Designing a minibinder against the Rab-GAP TBC domain of GYP7

The site on the Rab-GAP TBC domain of Candida glabrata GYP7, a GTPase-activating protein, mixes aliphatic and aromatic side chains with acidic and basic ones. The chemical problem is to cover nonpolar surface without stranding a charge away from water. All structures and binding effects described here are computed, and none has been measured.

Target sequence: LADDATRKEVWPFLLGVYPWDSSEDERKQLRKALHDEYMELKQKWVDREVNLDNDEEEYWKDQLFRIEKDVKRNDRNIDIYKYNTSDNLPFPEDTAPTTDDDDSIKNPNLKKLADILTTYNIFNPNLGYVQGMTDLLSPLYYIIRDEETTFWCFTNFMERMERNFLRDQSGIRDQMLALTDLCQLMLPRLSAHLQKCDSSDLFFCFRMLLVWFKREFNYDDIFNIWEVFFTDF

Starting binder, a helical chain of 67 residues: HSSSIAYSIVIAILFLLPILRKRKIPGSKKLMKKLIKKGKKMAKEFGLDELIEILDEIEEEIDEEDN

Here is the predicted structure of the unmutated complex.
Amino acid sequence: LADDATRKEVWPFLLGVYPWDSSEDERKQLRKALHDEYMELKQKWVDREVNLDNDEEEYWKDQLFRIEKDVKRNDRNIDIYKYNTSDNLPFPEDTAPTTDDDDSIKNPNLKKLADILTTYNIFNPNLGYVQGMTDLLSPLYYIIRDEETTFWCFTNFMERMERNFLRDQSGIRDQMLALTDLCQLMLPRLSAHLQKCDSSDLFFCFRMLLVWFKREFNYDDIFNIWEVFFTDF
Amino acid sequence: HSSSIAYSIVIAILFLLPILRKRKIPGSKKLMKKLIKKGKKMAKEFGLDELIEILDEIEEEIDEEDN
């Protein structure tokens, strides 16, 4: 199985950021174009537009609050996300959005996650931020370690996952129905066993599918599981 | 909680089986056996004997594909 250094190299290809047949020179040109586009998107929120009406400003503040709330608690058991920075190491290029309390994001890698999710909100405003996106993002950043490359990997990953985050929940509901049918057909003893539990077990499966089992496995296992999913796309 | 991990492993296996059988992905059998081993370990730890039997049946199905 691939180690993390190999994953860092391969995952941008698996997630469709780099074409498989691309040369190194073609990838250098692509990285420059992607850098320019990412910086353009990021600049839109870094400069803060003051011409938002009251409804737009309230929506934006709510989106930022949701992002910060999820990010500051994300994967704090993982080494790069575990500790707050020393007071002597400021973020030179970014300022984290202001929070309503003193629990501002102090870990520099978590700040990268927040910046990526905020930029994604600009990139795809119709979807915005939905609870669970941080869980999909943090393993990507752990492997890739680069803000821009991670952002573009994330946007392509989200194109595949967007059905699960639809407001009517039709994508996730369809997956749950298919899984229930598959379980009854292939593993009838498991289906019978699950029926002994009350209906709350159905919502247990909902969480697992929404974030592709990320919360149920450690990183070693989840990378292997996700690579299977990446190759099916 | 901790017992939910055993159920989560079984659900992940169920979701992965059709993909791995259709695609014949290299190393997929090794991944499935690793997940089955972890699932059995967790099920034994919490006394979930029925899940252990289910995982044994899945492992037998995977081994039959070698014939």

Mutations always refer to the binder, and they carry forward only when a candidate becomes the running best. The starting design, which has no reliably modelled position on the target, is the first running best.

With p.Ser4Tyr and p.Val10Ile in place, predicted binding is as poor as for the running best. Both add bulk to helix 1, but the binder still finds no settled position, so there are no dependable contacts to interpret.

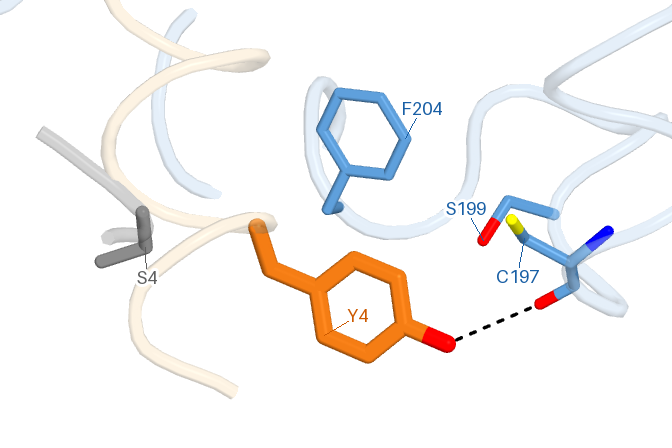
The p.Ser4Tyr site, with the old side chain in gray, the new one in orange, and target Cys197, Ser199 and Phe204 in blue. Each close-up shows one of several predicted models, with close polar atoms joined by dashes; the text follows the consensus of the predictions, so the two can differ.

For p.Leu14Tyr with p.Phe15Ser, the computed outcome is flat for binding. Two nonpolar side chains on helix 1 give way to hydroxyl-bearing ones, and the binder's placement remains uncertain.

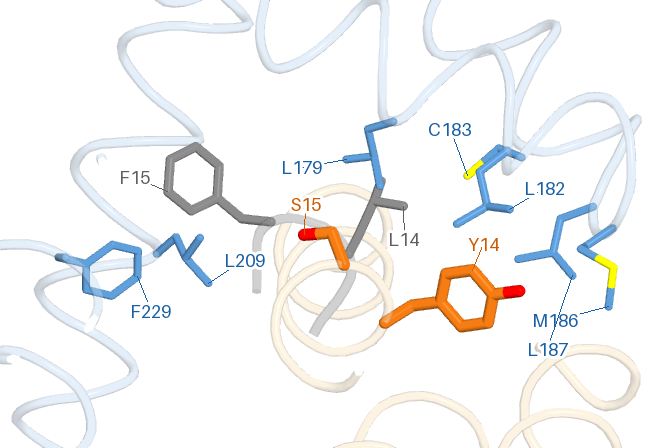
Mutations p.Leu14Tyr and p.Phe15Ser among target residues including Leu179, Leu182, Met186 and Phe229.

Modelling suggests that, upon p.Ala12Tyr and p.Arg23Leu, the binder fares as poorly as before. Adding a ring and removing a positive charge on helix 1 yields no defined interface.

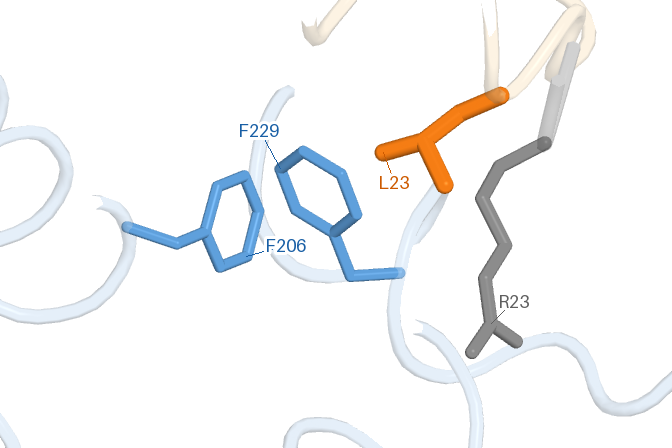
Mutation p.Arg23Leu with target Phe206 and Phe229, the old binder overlaid on the new pose.

After p.Leu31Tyr and p.Ile54Tyr, predicted affinity is no better. Tyrosines replace aliphatic residues on helices 2 and 3 without settling the binder, and the starting design remains the running best.

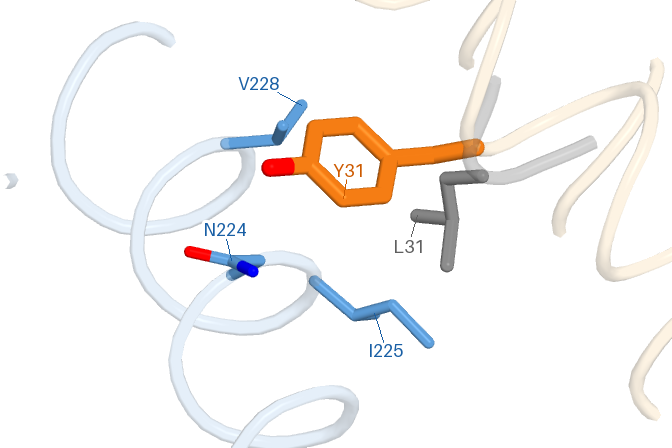
Mutation p.Leu31Tyr with target Asn224, Ile225 and Val228, the old binder overlaid on the new pose.

The candidate carrying p.Ser4Glu and p.Ser8Lys is predicted to bind more tightly than the running best. A defined complex now emerges. On helix 1, Glu4 rests against target Phe204, while Lys8 lies against target Phe204, Met208 and Glu216 and forms a salt bridge with that glutamate. Long side chains with charged tips plausibly suit this patch because they cover nonpolar surface that serine cannot reach. Neither mutation is tested alone, and both carry forward.

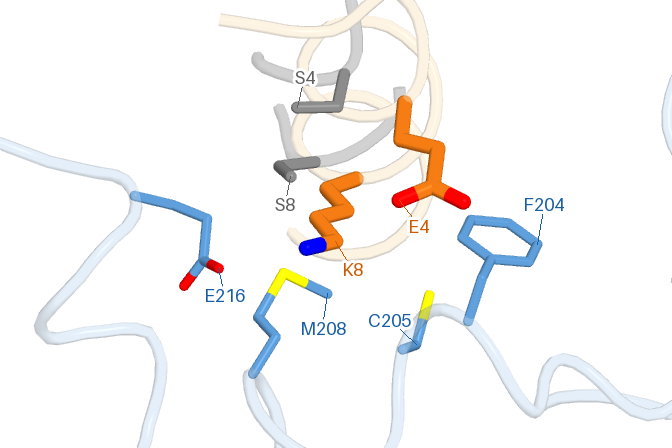
Mutations p.Ser4Glu and p.Ser8Lys with target Phe204, Cys205, Met208 and Glu216.

Together, p.Ile5Thr and p.Ile58Val appear to impair modelled binding slightly. Ile5 on helix 1 touches target Glu216, and Ile58 on helix 3 touches target Leu187. With both made smaller, the binder's position becomes uncertain, perhaps through lost packing.

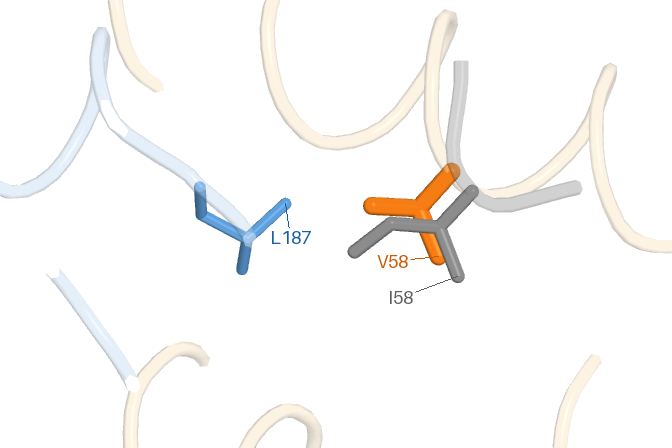
Mutation p.Ile58Val beside target Leu187.

With p.Arg21Trp and p.Lys34Arg in place, predicted binding is weaker than for the running best. Arg21 only grazes target Met186, whereas Lys34 on helix 2 forms salt bridges with target Asp220 and Asp221. The candidate has no reliable placement. Arginine keeps the charge, so its different shape or the bulk of tryptophan could be responsible.

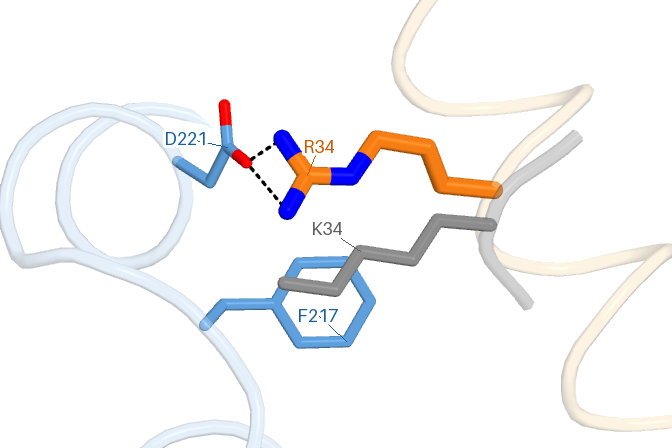
Mutation p.Lys34Arg with target Phe217 and Asp221, the old binder overlaid on the new pose.

For p.Tyr7Met with p.Glu50His, the computed outcome is negative for binding. Tyr7 sits against target Leu190, His193, Leu194 and Phe204 and hydrogen bonds to the histidine, while Glu50 only brushes target Arg189 and His193. Methionine offers neither ring nor hydroxyl, which may explain why the defined complex is lost, although the change at position 50 could contribute.

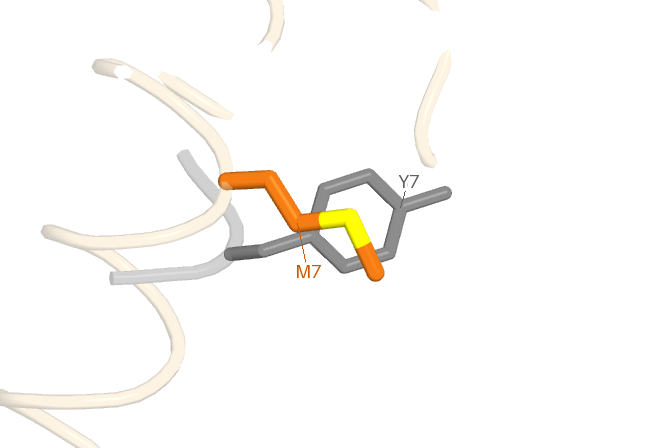
Mutation p.Tyr7Met, the old binder overlaid on the new pose, with no target residue near enough to draw.

Modelling suggests that, upon p.Ile9Phe and p.Leu14Phe, the binder loses affinity. Ile9 meets target Phe217, and Leu14 nestles among target Leu179, Leu182, Cys183, Met186 and Leu187. The candidate no longer docks convincingly. Both replacements are nonpolar, so the likely difficulty is fitting one or both rigid rings.

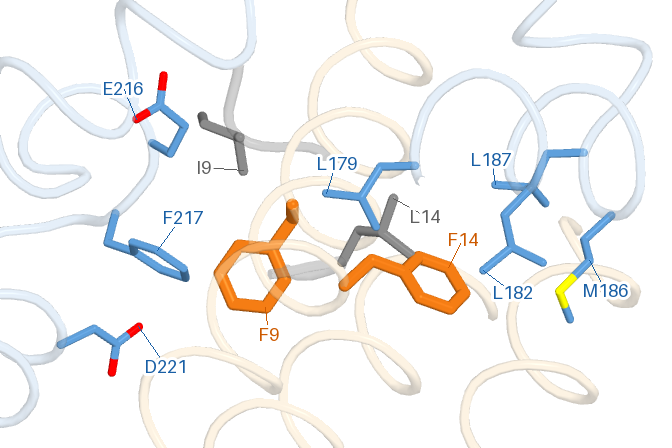
Mutations p.Ile9Phe and p.Leu14Phe among target residues including Leu179, Leu182, Leu187 and Phe217.

After p.Ala12Gly and p.Ile58Val, predicted affinity is lower. Ala12 lies against target Phe213 and Phe217, and Ile58 against target Leu187. Each mutation removes a carbon from a nonpolar contact, and glycine may also loosen helix 1. Either effect could account for the binder's now uncertain position.

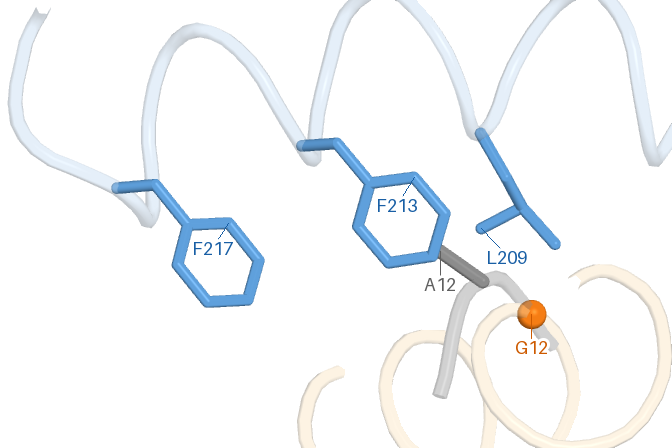
Mutation p.Ala12Gly with target Leu209, Phe213 and Phe217.

The candidate carrying p.Ile5Thr and p.Phe15Ile may well bind as tightly as the running best, by prediction. Thr5 gives up the contact with target Glu216, but Ile15 meets target Leu179, Phe213 and Phe229 just as phenylalanine does. Elsewhere, Glu50 gains a hydrogen bond to target His193 while helix 1 loses some packing. Position 15 seems to tolerate an aliphatic side chain in this arrangement, but the pair is not kept.

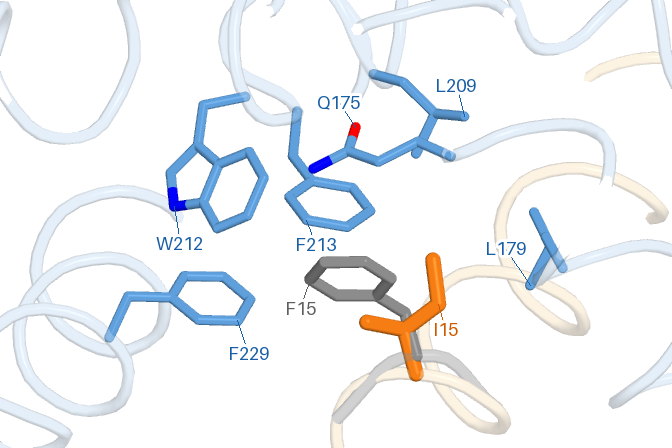
Mutation p.Phe15Ile among target residues including Leu179, Trp212, Phe213 and Phe229.

Together, p.Leu35Met and p.Leu51Val appear to impair modelled binding. Leu35 on helix 2 covers target Phe217 and Ile225, while Leu51 on helix 3 scarcely reaches target Leu190. The complex becomes ill defined, possibly because methionine is more flexible or because valine is less suited to a helix.

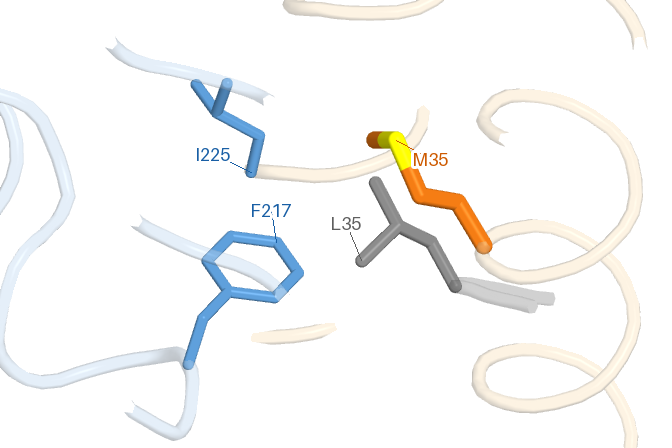
Mutation p.Leu35Met with target Phe217 and Ile225.

With p.Glu50Thr and p.Glu53Asp in place, predicted binding is about the same as for the running best. Thr50 loses glutamate's light contacts, and the shorter Asp53 merely brushes target Arg189, where Glu53 forms a salt bridge. That bridge may be dispensable, or new contacts from Arg23 and Ile25 to target Thr231 may compensate. Neither mutation carries forward.

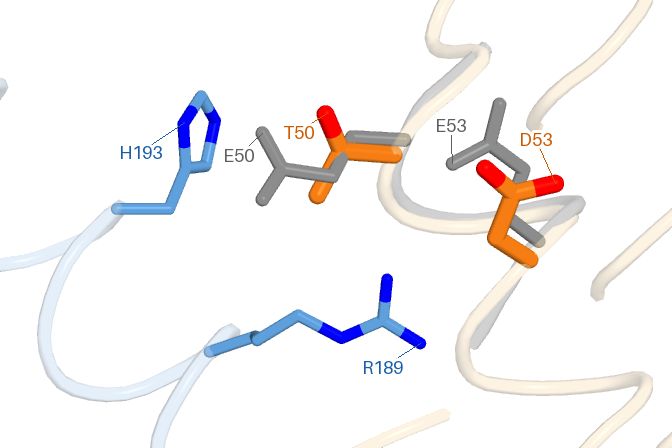
Mutations p.Glu50Thr and p.Glu53Asp with target Arg189 and His193.

For p.Ile9Gln with p.Pro18Ala, the computed outcome is strongly positive for binding. Where Ile9 leans on target Phe217, Gln9 hydrogen bonds to the backbone of target Glu216. Ala18 keeps proline's contact with target Leu182 and adds Leu187. Alanine also restores a backbone amide hydrogen, which may make helix 1 more regular.

The binder shifts as a whole. Ile11 gains target Phe204 and Ala12 gains target Met208, while Tyr7 leaves target Leu190 and Leu194. Lys8 loses its salt bridge and approaches the like charge of target Arg207. The benefit may therefore come from the overall fit, and it belongs to the pair, which enters the running best.

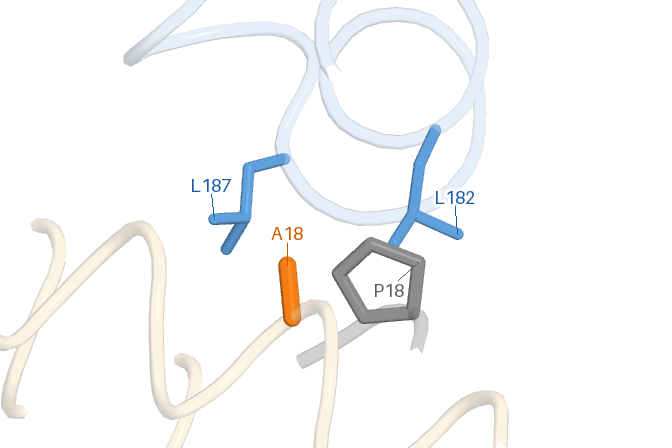
Mutation p.Pro18Ala with target Leu182 and Leu187, the old binder overlaid on the new pose.

Modelling suggests that, upon p.Lys8Tyr and p.Ile19Glu, the binder loses a great deal of affinity. Lys8 rests on target Phe204, and Ile19 sits among target Leu179, Phe213 and Phe229. No dependable complex survives the changes. Burying a carboxylate in that nonpolar cluster is the likelier cause, though the effect of tyrosine is not separated from it.

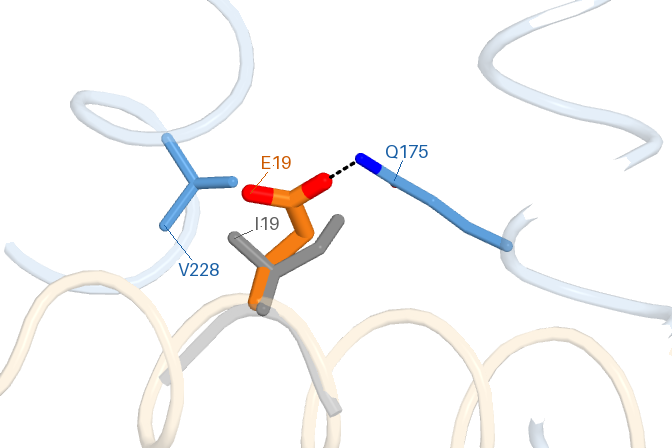
Mutation p.Ile19Glu with target Gln175 and Val228, the old binder overlaid on the new pose.

After p.Lys8Arg and p.Ser28Thr, predicted affinity is about the same. Arg8 keeps the contact with target Phe204, and Thr28 on helix 2 meets target Val228 more fully than serine does. Lys34 gains salt bridges to target Asp220 and Asp221, but Leu20 and Ile25 lose target Phe229. These changes may cancel, and the running best stands.

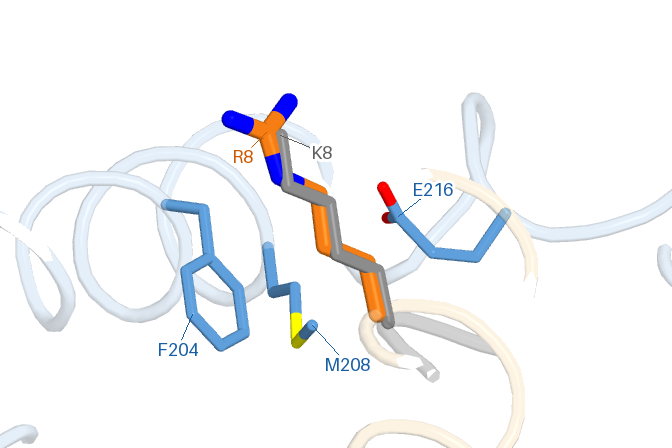
Mutation p.Lys8Arg with target Phe204, Met208 and Glu216.

The candidate carrying p.Lys8Arg and p.Leu16Ile is expected to bind more tightly than the running best. Arg8, like lysine, lies on target Phe204 near Arg207. Ile16, like leucine, touches target Phe213, Phe217, Ile225 and Phe229. The unchanged partners do not explain the gain. Since arginine brings no improvement alongside Thr28, a snugger fit of isoleucine is plausible but unproven. Both mutations carry forward.

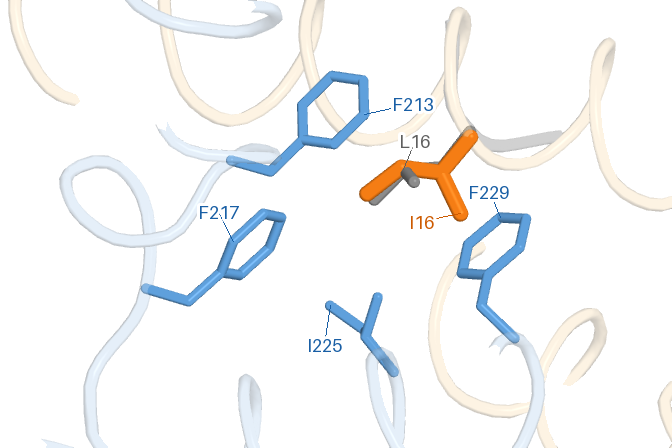
Mutation p.Leu16Ile with target Phe213, Phe217, Ile225 and Phe229.

Together, p.Arg23Tyr and p.Leu31Asn appear to impair modelled binding severely. Arg23, although close to target Arg160, forms a salt bridge with target Asp232, which tyrosine hardly reaches. Leu31 covers target Asn224, Ile225 and Val228, whereas polar asparagine retains only the valine. Despite some new contacts elsewhere, Tyr7 loses target Phe204 and Phe15 loses target Leu194 and Met208, suggesting a disturbance that spreads along the interface.

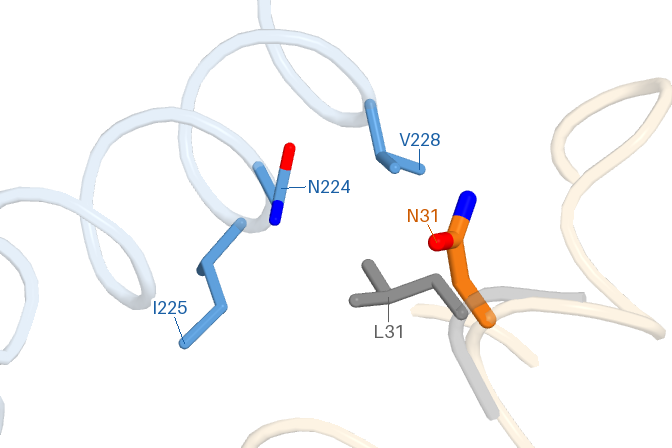
Mutation p.Leu31Asn with target Asn224, Ile225 and Val228.

The best design overall differs from the start by p.Ser4Glu, p.Ser8Arg, p.Ile9Gln, p.Leu16Ile and p.Pro18Ala, all on helix 1. It is predicted to bind far better than the start, through a confidently modelled interface.

Final sequence: HSSEIAYRQVIAILFILAILRKRKIPGSKKLMKKLIKKGKKMAKEFGLDELIEILDEIEEEIDEEDN

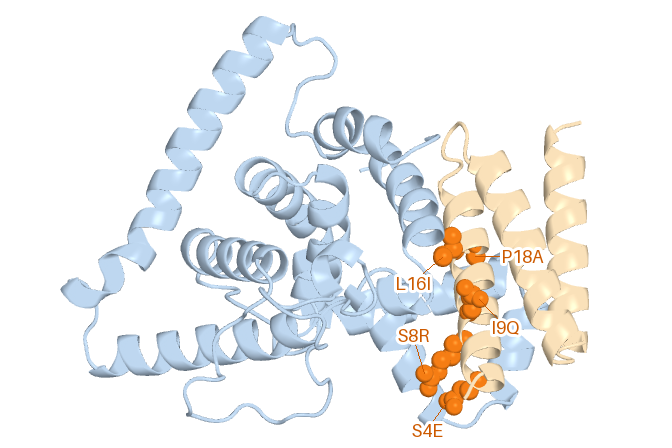
The final complex, with the target in pale blue, the binder in pale orange and the side chains that differ from the start as orange spheres.

The predictions favor a binder whose first helix lays a nonpolar face across the target. Binder positions 15, 16 and 19 suit large hydrophobic side chains, which together cover target Leu179, Met208, Phe213, Phe217, Ile225 and Phe229. Alanine is favored at 12 and 18, and leucine at 14. Nearer the start of that helix, the preferred residues combine packing with polarity: tyrosine at 7 for target His193, a long basic side chain at 8 over target Phe204, and glutamine at 9 for the backbone of target Glu216. Binder Leu31, Leu35 and Ile58 extend the nonpolar surface, and Arg23 pairs with target Asp232, while positions 50 and 53 look more tolerant.

The predictions argue against proline at 18, glycine at 12, a charge at 19, paired phenylalanines at 9 and 14, and giving up Arg23 and Leu31 together. Because every candidate changes two residues, each preference at a single position remains an inference.